User: How does a binder grip β-strands where greasy side chains sit among charged ones? My target is an ApaG domain protein from Gammaproteobacteria, and my binder is a nanobody.

Target: MPADMPLAIEVVTQYIEEQSEPSKGRYLFHYSLSLTNVSHHTLTLKRRNWQITDGNGEQMQVEGAGVVGETPTLVPGQTFRYTSSVVLATPLGSMTGYYTLEGDHGALKAAIPRFQLSVPGALH

Starting nanobody: QVQLQESGGGLVQAGGSLRLSCAASGRISDDSAMGWFRQAPGKEREFVAAVRLKDGEKYYADSVKGRFTISRDNAKNTVFLQMNSLKPEDTAVYYCAGDDFRPGFGRPSNVDYWGKGTQVTVSS

Here is the predicted structure of the unmutated complex.
């Protein structure tokens, strides 16, 4: 684990059956992030970058400004939570990526640990 | 009904640039995406790039990330694909795609609207 990670990141995922169409290869998931500033600096979240891998090993890159229309500023110890969605072509996949932050002494990145997305029962 | 019209294709030398445009007639839902697929001779149609209309989130195939930029003009229902550092491997018919669009993971059969395509040829 990197020793100087500026954010503590927790992720919860949920398959959204009512918005999915497995017969058309459409599997929709929500992912909810809790981002806690564990640094001694004030941090502003500026951009997000995702690498999404489906069950066939195919990869896609996603980028955007902020998260859910916001560029939150977090003082030391503050937590920001948000939920977003992703559509996979397979019942299994994973996401990883990073946030680009602005801190007291310039830009920095916070890695997002890889997490899995699965239709219930697909891993078991 | 939505109709998509591409423009901007042509012949360019390797290392060069082209800008594709796609104009939509009618309204595509804000919950949808517009983007580009391409098809080289003898190959299946593959995802290139997309932008989600609701929030402007951008999606890129790994093969074009860093070289291609997707953008939009919401006032004109138009998306653009700026293609830089073109390689002979980018030679293909480029198709605009819209609505119920899955960035790179779904089958082309899941796309609701297609343009007629525009030829891009990159010579060495």

Advisor: It has to cover nonpolar surface while leaving polar groups water or a partner. Every structure and outcome here is computed, with no binding measurements behind it. Numbering runs sequentially along each chain, without an antibody scheme.

User: Estimate whether Lys54Ser + Lys58Leu + Pro103Gly improves, impairs or maintains binding.

Advisor: It likely improves binding and becomes the current lead. In CDR2, Leu58 keeps the backbone hydrogen bond to target Glu63 and adds packing against it. Binder positions 54 and 103 make no steady contact before or after, while binder Arg52 trades an approach to like-charged target Arg48 for a hydrogen bond to target Ser85. No single swap can take the credit.

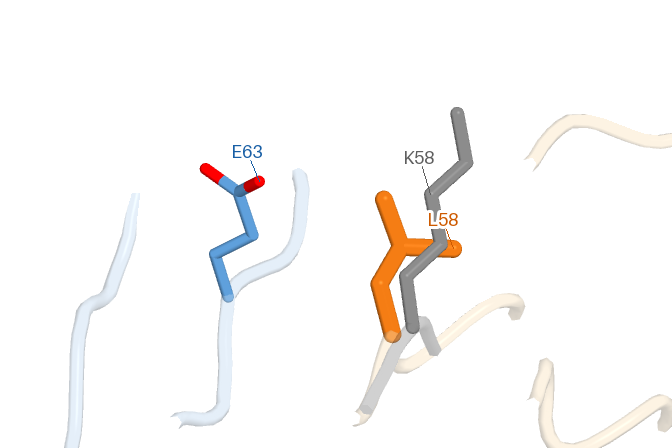
Lys58Leu is shown with the old side chain gray, the new one orange and target Glu63 blue. Here and below, any dashes link polar atoms that lie close in one sampled model; the discussion ignores those that don't recur across predictions.

User: In what direction, if any, would Arg52Asn + Leu58Asn + Arg102His move binding?

Advisor: Sharply downward, by prediction. In the current lead, these positions touch target Ser85, Glu63, and the Gln19, Leu28 and Val87 patch, respectively. Shortening both arginines may put their partners out of reach, but the variant has no reliable pose to check.

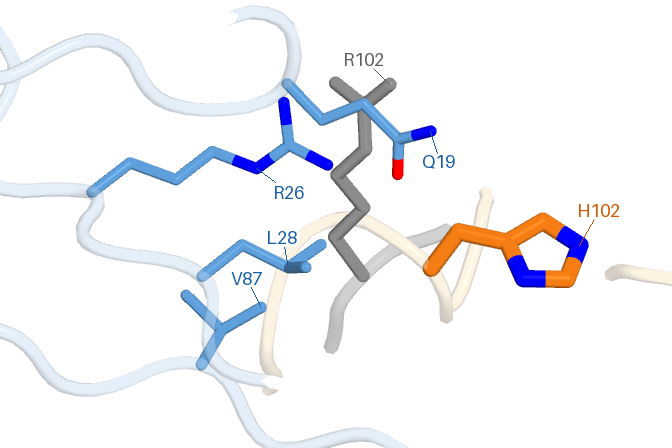
Arg102His is shown with target Gln19, Arg26, Leu28 and Val87.

User: Does Gly106Leu improve binding, or is it a liability?

Advisor: It improves predicted binding and is carried forward. Gly106 in CDR3 only grazes target Met60, whereas leucine packs against it, plausibly burying more of that nonpolar side chain. Binder Phe101 also gains contact with target Val87.

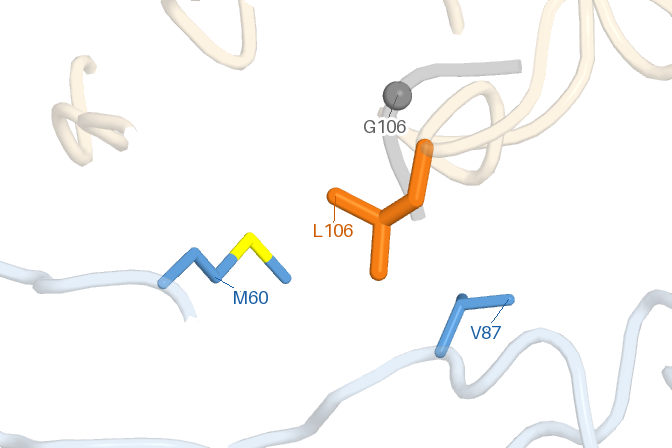
Gly106Leu is shown with target Met60 and Val87.

User: Label Tyr59Ile + Asp99Trp + Asn110Glu as gain, loss or neutral.

Advisor: Neutral in the prediction, so the current lead stays. Ile59 keeps the tyrosine's contact with target Val62 but loses Met60, and Trp99 gives up a faint contact with target Arg26. Glu110 replaces hydrogen bonds to target Lys24 and Arg26 with a salt bridge to Arg26. Gains and losses may cancel.

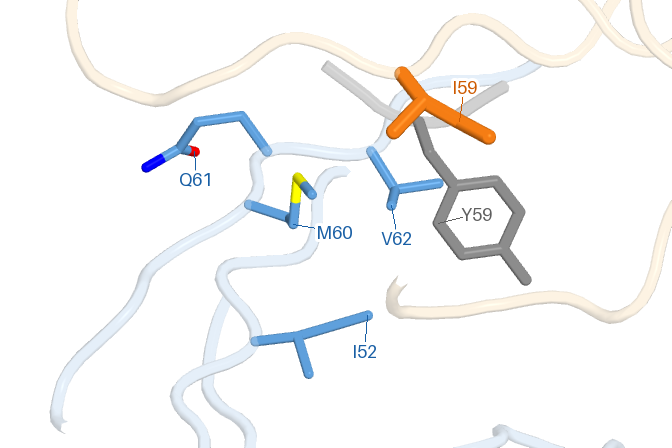
Tyr59Ile is shown with target Ile52, Met60, Gln61 and Val62.

User: I'm deciding whether to order Glu57Thr + Tyr59His + Phe101Tyr. Does it bind better or worse than the current lead?

Advisor: Far worse, as modelled, with no dependable pose. Threonine cannot reproduce Glu57's salt bridge to target Arg48, and histidine offers target Met60 and Val62 a smaller, more polar ring. Tyr101 adds a hydroxyl to a ring already lying against target Gln19 to Glu21, Arg26 and Val87. Any of these could contribute.

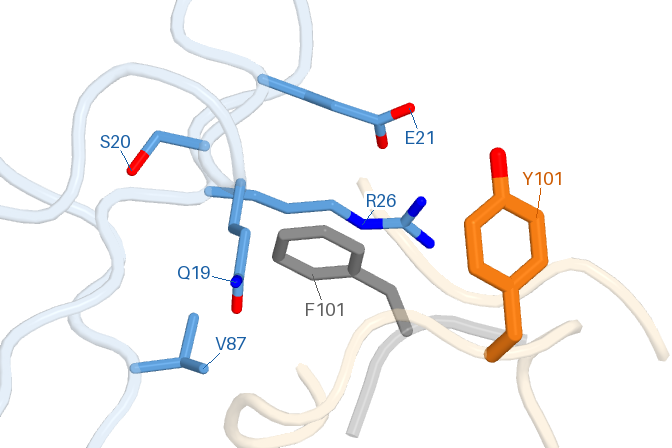
Phe101Tyr, laid onto the earlier design's pose, is shown with target Gln19, Ser20, Glu21, Arg26 and Val87.

User: How would binding shift if the binder took on Asp100Arg?

Advisor: It would probably strengthen, and the swap joins the current lead. Asp100 has no steady partner, while Arg100 makes a backbone hydrogen bond to target Arg26, although binder Phe101 loses target Val87. The charge reversal may help indirectly, by changing how CDR3 sits.

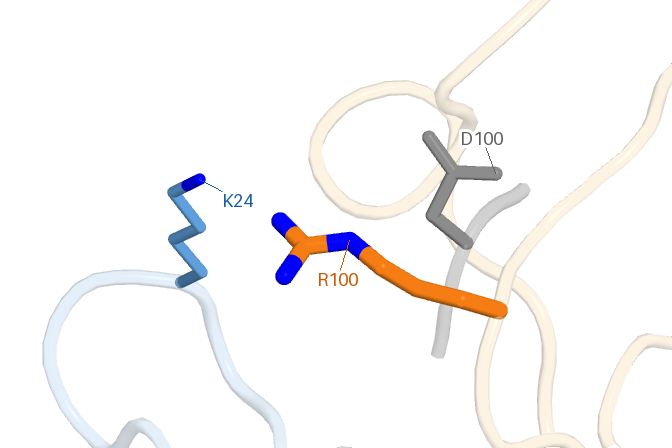
Asp100Arg is shown with target Lys24.

User: What is your estimate for Gly104Val: improved, impaired or maintained binding?

Advisor: Likely impaired, and severely. Gly104 brushes target Met60, Val86 and Val87. Valine settles against Met60, but neighbouring binder Phe105 loses target Ile52, Asp54 and Glu58. In this version of the loop, the added bulk appears to displace the aromatic ring.

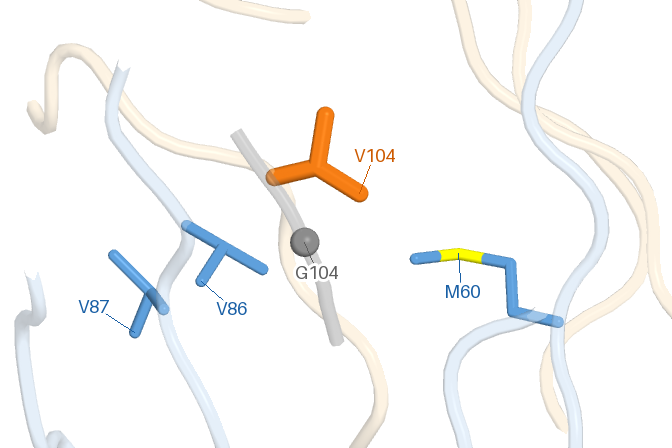
Gly104Val is shown with target Met60, Val86 and Val87.

User: Which way, if any, would Glu57Ile + Gly103Arg + Phe105Asn move binding?

Advisor: Steeply downward in the prediction, leaving no trustworthy pose. Isoleucine removes the charge that pairs with target Arg48, and arginine adds bulk where Gly103 bonds to the backbone of target Val87. Small, polar asparagine probably cannot replace Phe105's broad contact, which includes target Ile52, Met60 and Leu88.

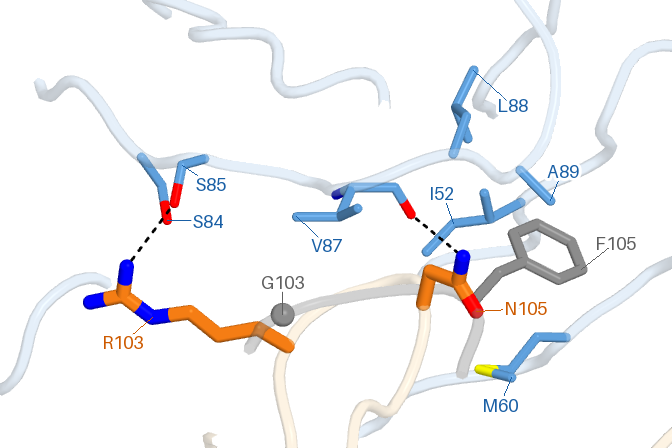
Gly103Arg + Phe105Asn is shown with target Ile52, Met60, Val87 and Leu88.

User: Is Asp99Phe + Gly104Val an improvement or a liability?

Advisor: A predicted improvement, and both swaps are kept. Phe99 gives up the aspartate's salt bridge to target Arg26 and finds no steady partner. Val104, however, turns glycine's light contacts into packing against target Ile52 and Val86, with a backbone hydrogen bond to Val87. Binder Phe105 keeps a broad footprint, and binder Arg107 gains a salt bridge to target Glu58.

Gly104Val alone hurts this same lead, so Asp99Phe makes the difference, perhaps by letting the loop seat the valine differently. That does not show it would help alone.

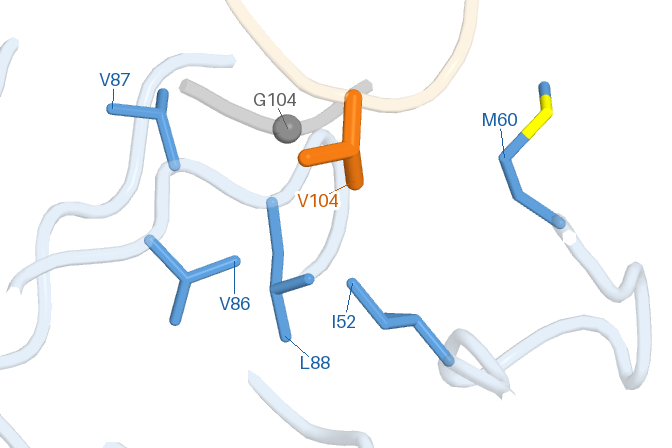
Gly104Val is shown with target Ile52, Met60, Val86, Val87 and Leu88.

User: Is Tyr59Trp + Phe105Met a gain, a loss or neutral?

Advisor: A large computed loss. Trp59 adds target Ile52 to its Met60 and Val62 contacts, but Met105 merely grazes target Met60 where phenylalanine spreads across the strands. Binder Val104's packing and Arg107's salt bridge also go, suggesting that the flat ring helps hold its neighbours in place.

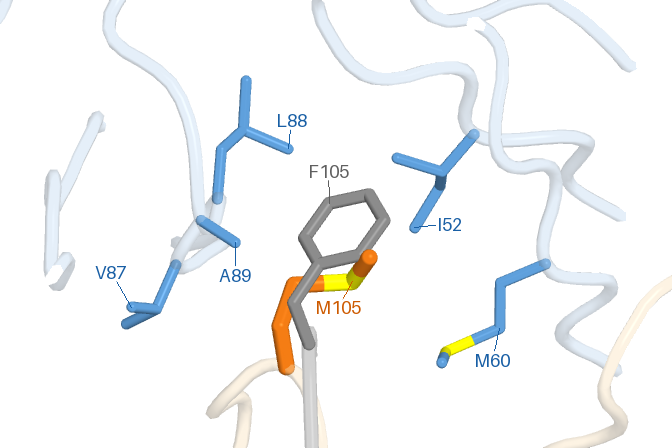
Phe105Met, with the old binder laid onto the new pose, is shown with target Ile52, Met60, Val87, Leu88 and Ala89.

User: If I order Leu58Met + Gly103Thr + Phe105Leu, should I expect better or worse binding?

Advisor: Expect much worse. Leu58 lies against target Glu63 and Gly103 skims target Val87, but their replacements cannot be placed reliably. Threonine may restrict the loop, and leucine, though hydrophobic, lacks the flat face that Phe105 offers target Ile52 and Met60.

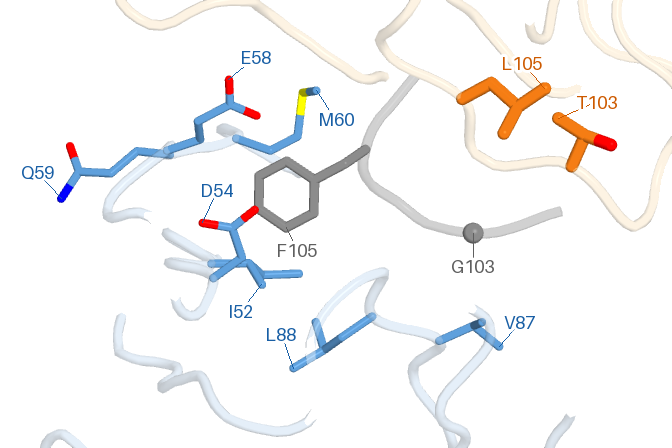
Gly103Thr + Phe105Leu, laid onto the earlier design's pose, is shown with target Ile52, Asp54, Glu58, Met60 and Val87.

User: How would binding respond to Tyr59Phe + Gly103Pro + Phe105Met?

Advisor: It would likely weaken greatly, and no credible pose emerges. The ring beside target Met60 and Val62 loses only its hydroxyl, while proline stiffens the loop near target Val87 and methionine again replaces binder Phe105. The CDR3 swaps look more disruptive, but this trial cannot separate them.

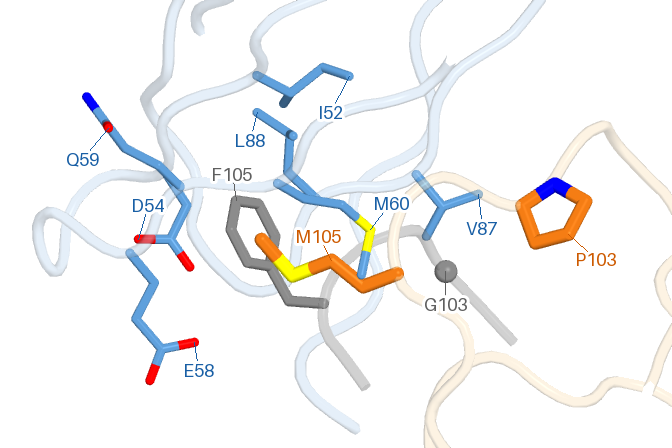
Gly103Pro + Phe105Met is shown with target Ile52, Asp54, Glu58, Met60 and Val87.

User: Would you estimate that Asp55Glu + Phe105Val + Arg107Leu improves, impairs or maintains binding?

Advisor: It likely impairs binding heavily. Val105 leaves the phenylalanine's site for target Val87, Leu88 and Ala89, and binder Val104 loses its backbone hydrogen bond, suggesting a shifted loop. Leu107 forfeits the salt bridge to target Glu58, and Glu55 loses a marginal contact with target Arg48.

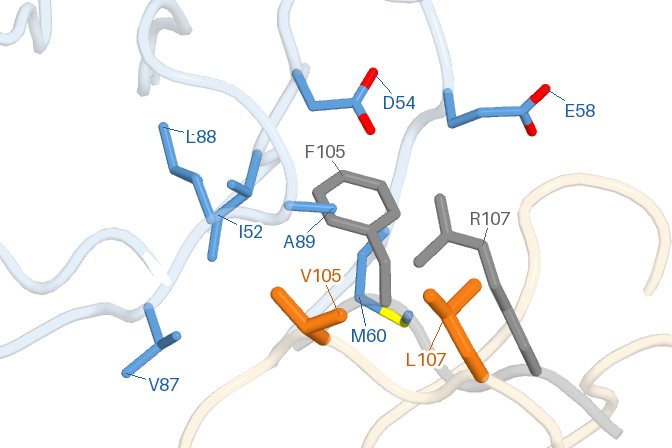
Phe105Val + Arg107Leu is shown with target Ile52, Glu58, Met60, Val87, Leu88 and Ala89.

User: Where would Glu57Asp + Phe105His move binding, if anywhere?

Advisor: Far downward, as computed. Asp57 keeps the salt bridge to target Arg48 but, being shorter, no longer meets Val62. His105 rests on target Ala89, away from the phenylalanine's patch around Ile52 and Met60, which may suit a polar ring poorly.

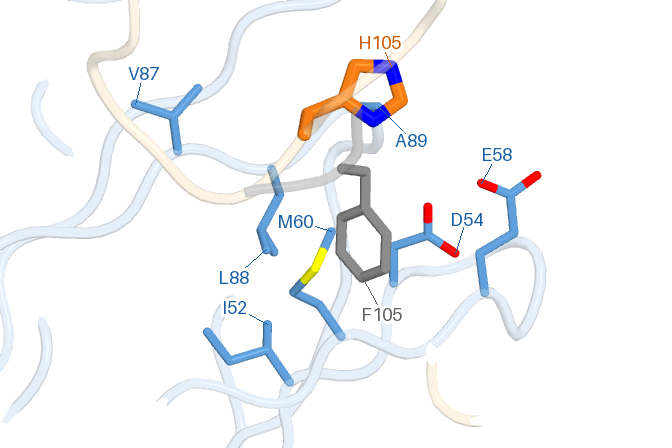
Phe105His is shown with target Ile52, Asp54, Glu58, Met60 and Ala89.

User: Does Glu57Gln + Tyr59Trp + Arg107His help, or is it a liability?

Advisor: It is a major predicted liability. Glutamine and mostly neutral histidine remove the charges that pair with target Arg48 and Glu58, while tryptophan adds bulk over target Met60 and Val62. Lost salt bridges are a plausible cause, though the pose is too uncertain to tell.

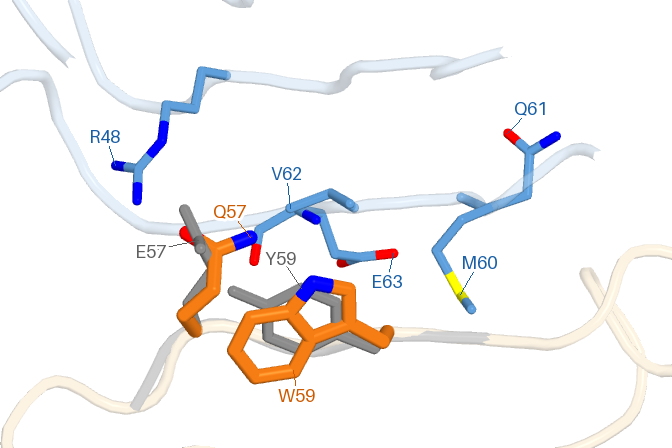
Glu57Gln + Tyr59Trp, laid onto the earlier design's pose, is shown with target Arg48, Met60, Gln61, Val62 and Glu63.

User: Which label fits Leu58Ser: gain, loss or neutral?

Advisor: Neutral, by prediction, so leucine stays. Serine loses the packing against target Glu63 but keeps the backbone hydrogen bond, suggesting that this side chain matters little.

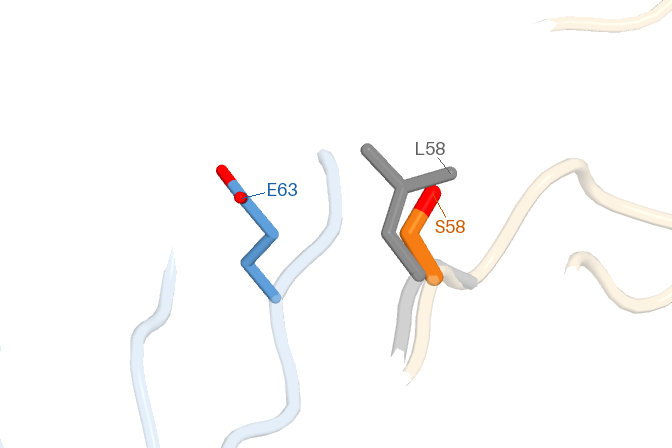
Leu58Ser is shown with target Glu63.

User: Which design comes out best?

Advisor: The one carrying Lys54Ser + Lys58Leu + Asp99Phe + Asp100Arg + Pro103Gly + Gly104Val + Gly106Leu. It is predicted to bind far better than the start, with a confidently modelled interface.

Final nanobody: QVQLQESGGGLVQAGGSLRLSCAASGRISDDSAMGWFRQAPGKEREFVAAVRLSDGELYYADSVKGRFTISRDNAKNTVFLQMNSLKPEDTAVYYCAGFRFRGVFLRPSNVDYWGKGTQVTVSS

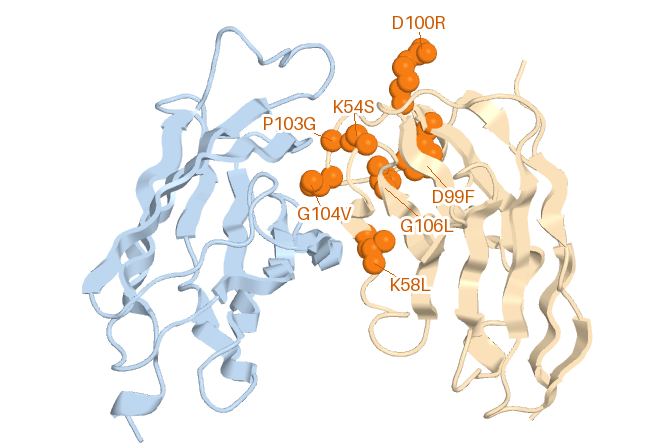
The final complex is shown with the target pale blue, the binder pale orange and side chains that differ from the start as orange spheres.

User: What does this target want from a binder?

Advisor: The predictions favor nonpolar cover for the patch around target Ile52, Met60 and Val86, supplied by binder Phe105 and Val104, the latter only alongside Phe99. Binder Phe47 and Tyr59 also cover target Met60. Binder Leu106 and Arg100 each help when introduced, though neither keeps a steady contact in the final model.

Around that patch, they favor an acid at binder 57 for target Arg48, a base at binder 107 for target Glu58, and backbone hydrogen bonds from binder 58, 60 and 104 to target Glu63, Gln61 and Val87.

They argue against removing those charges or displacing binder Phe105. Every variant with a smaller, more flexible or more polar residue at 105 fares far worse, although each carries other swaps too.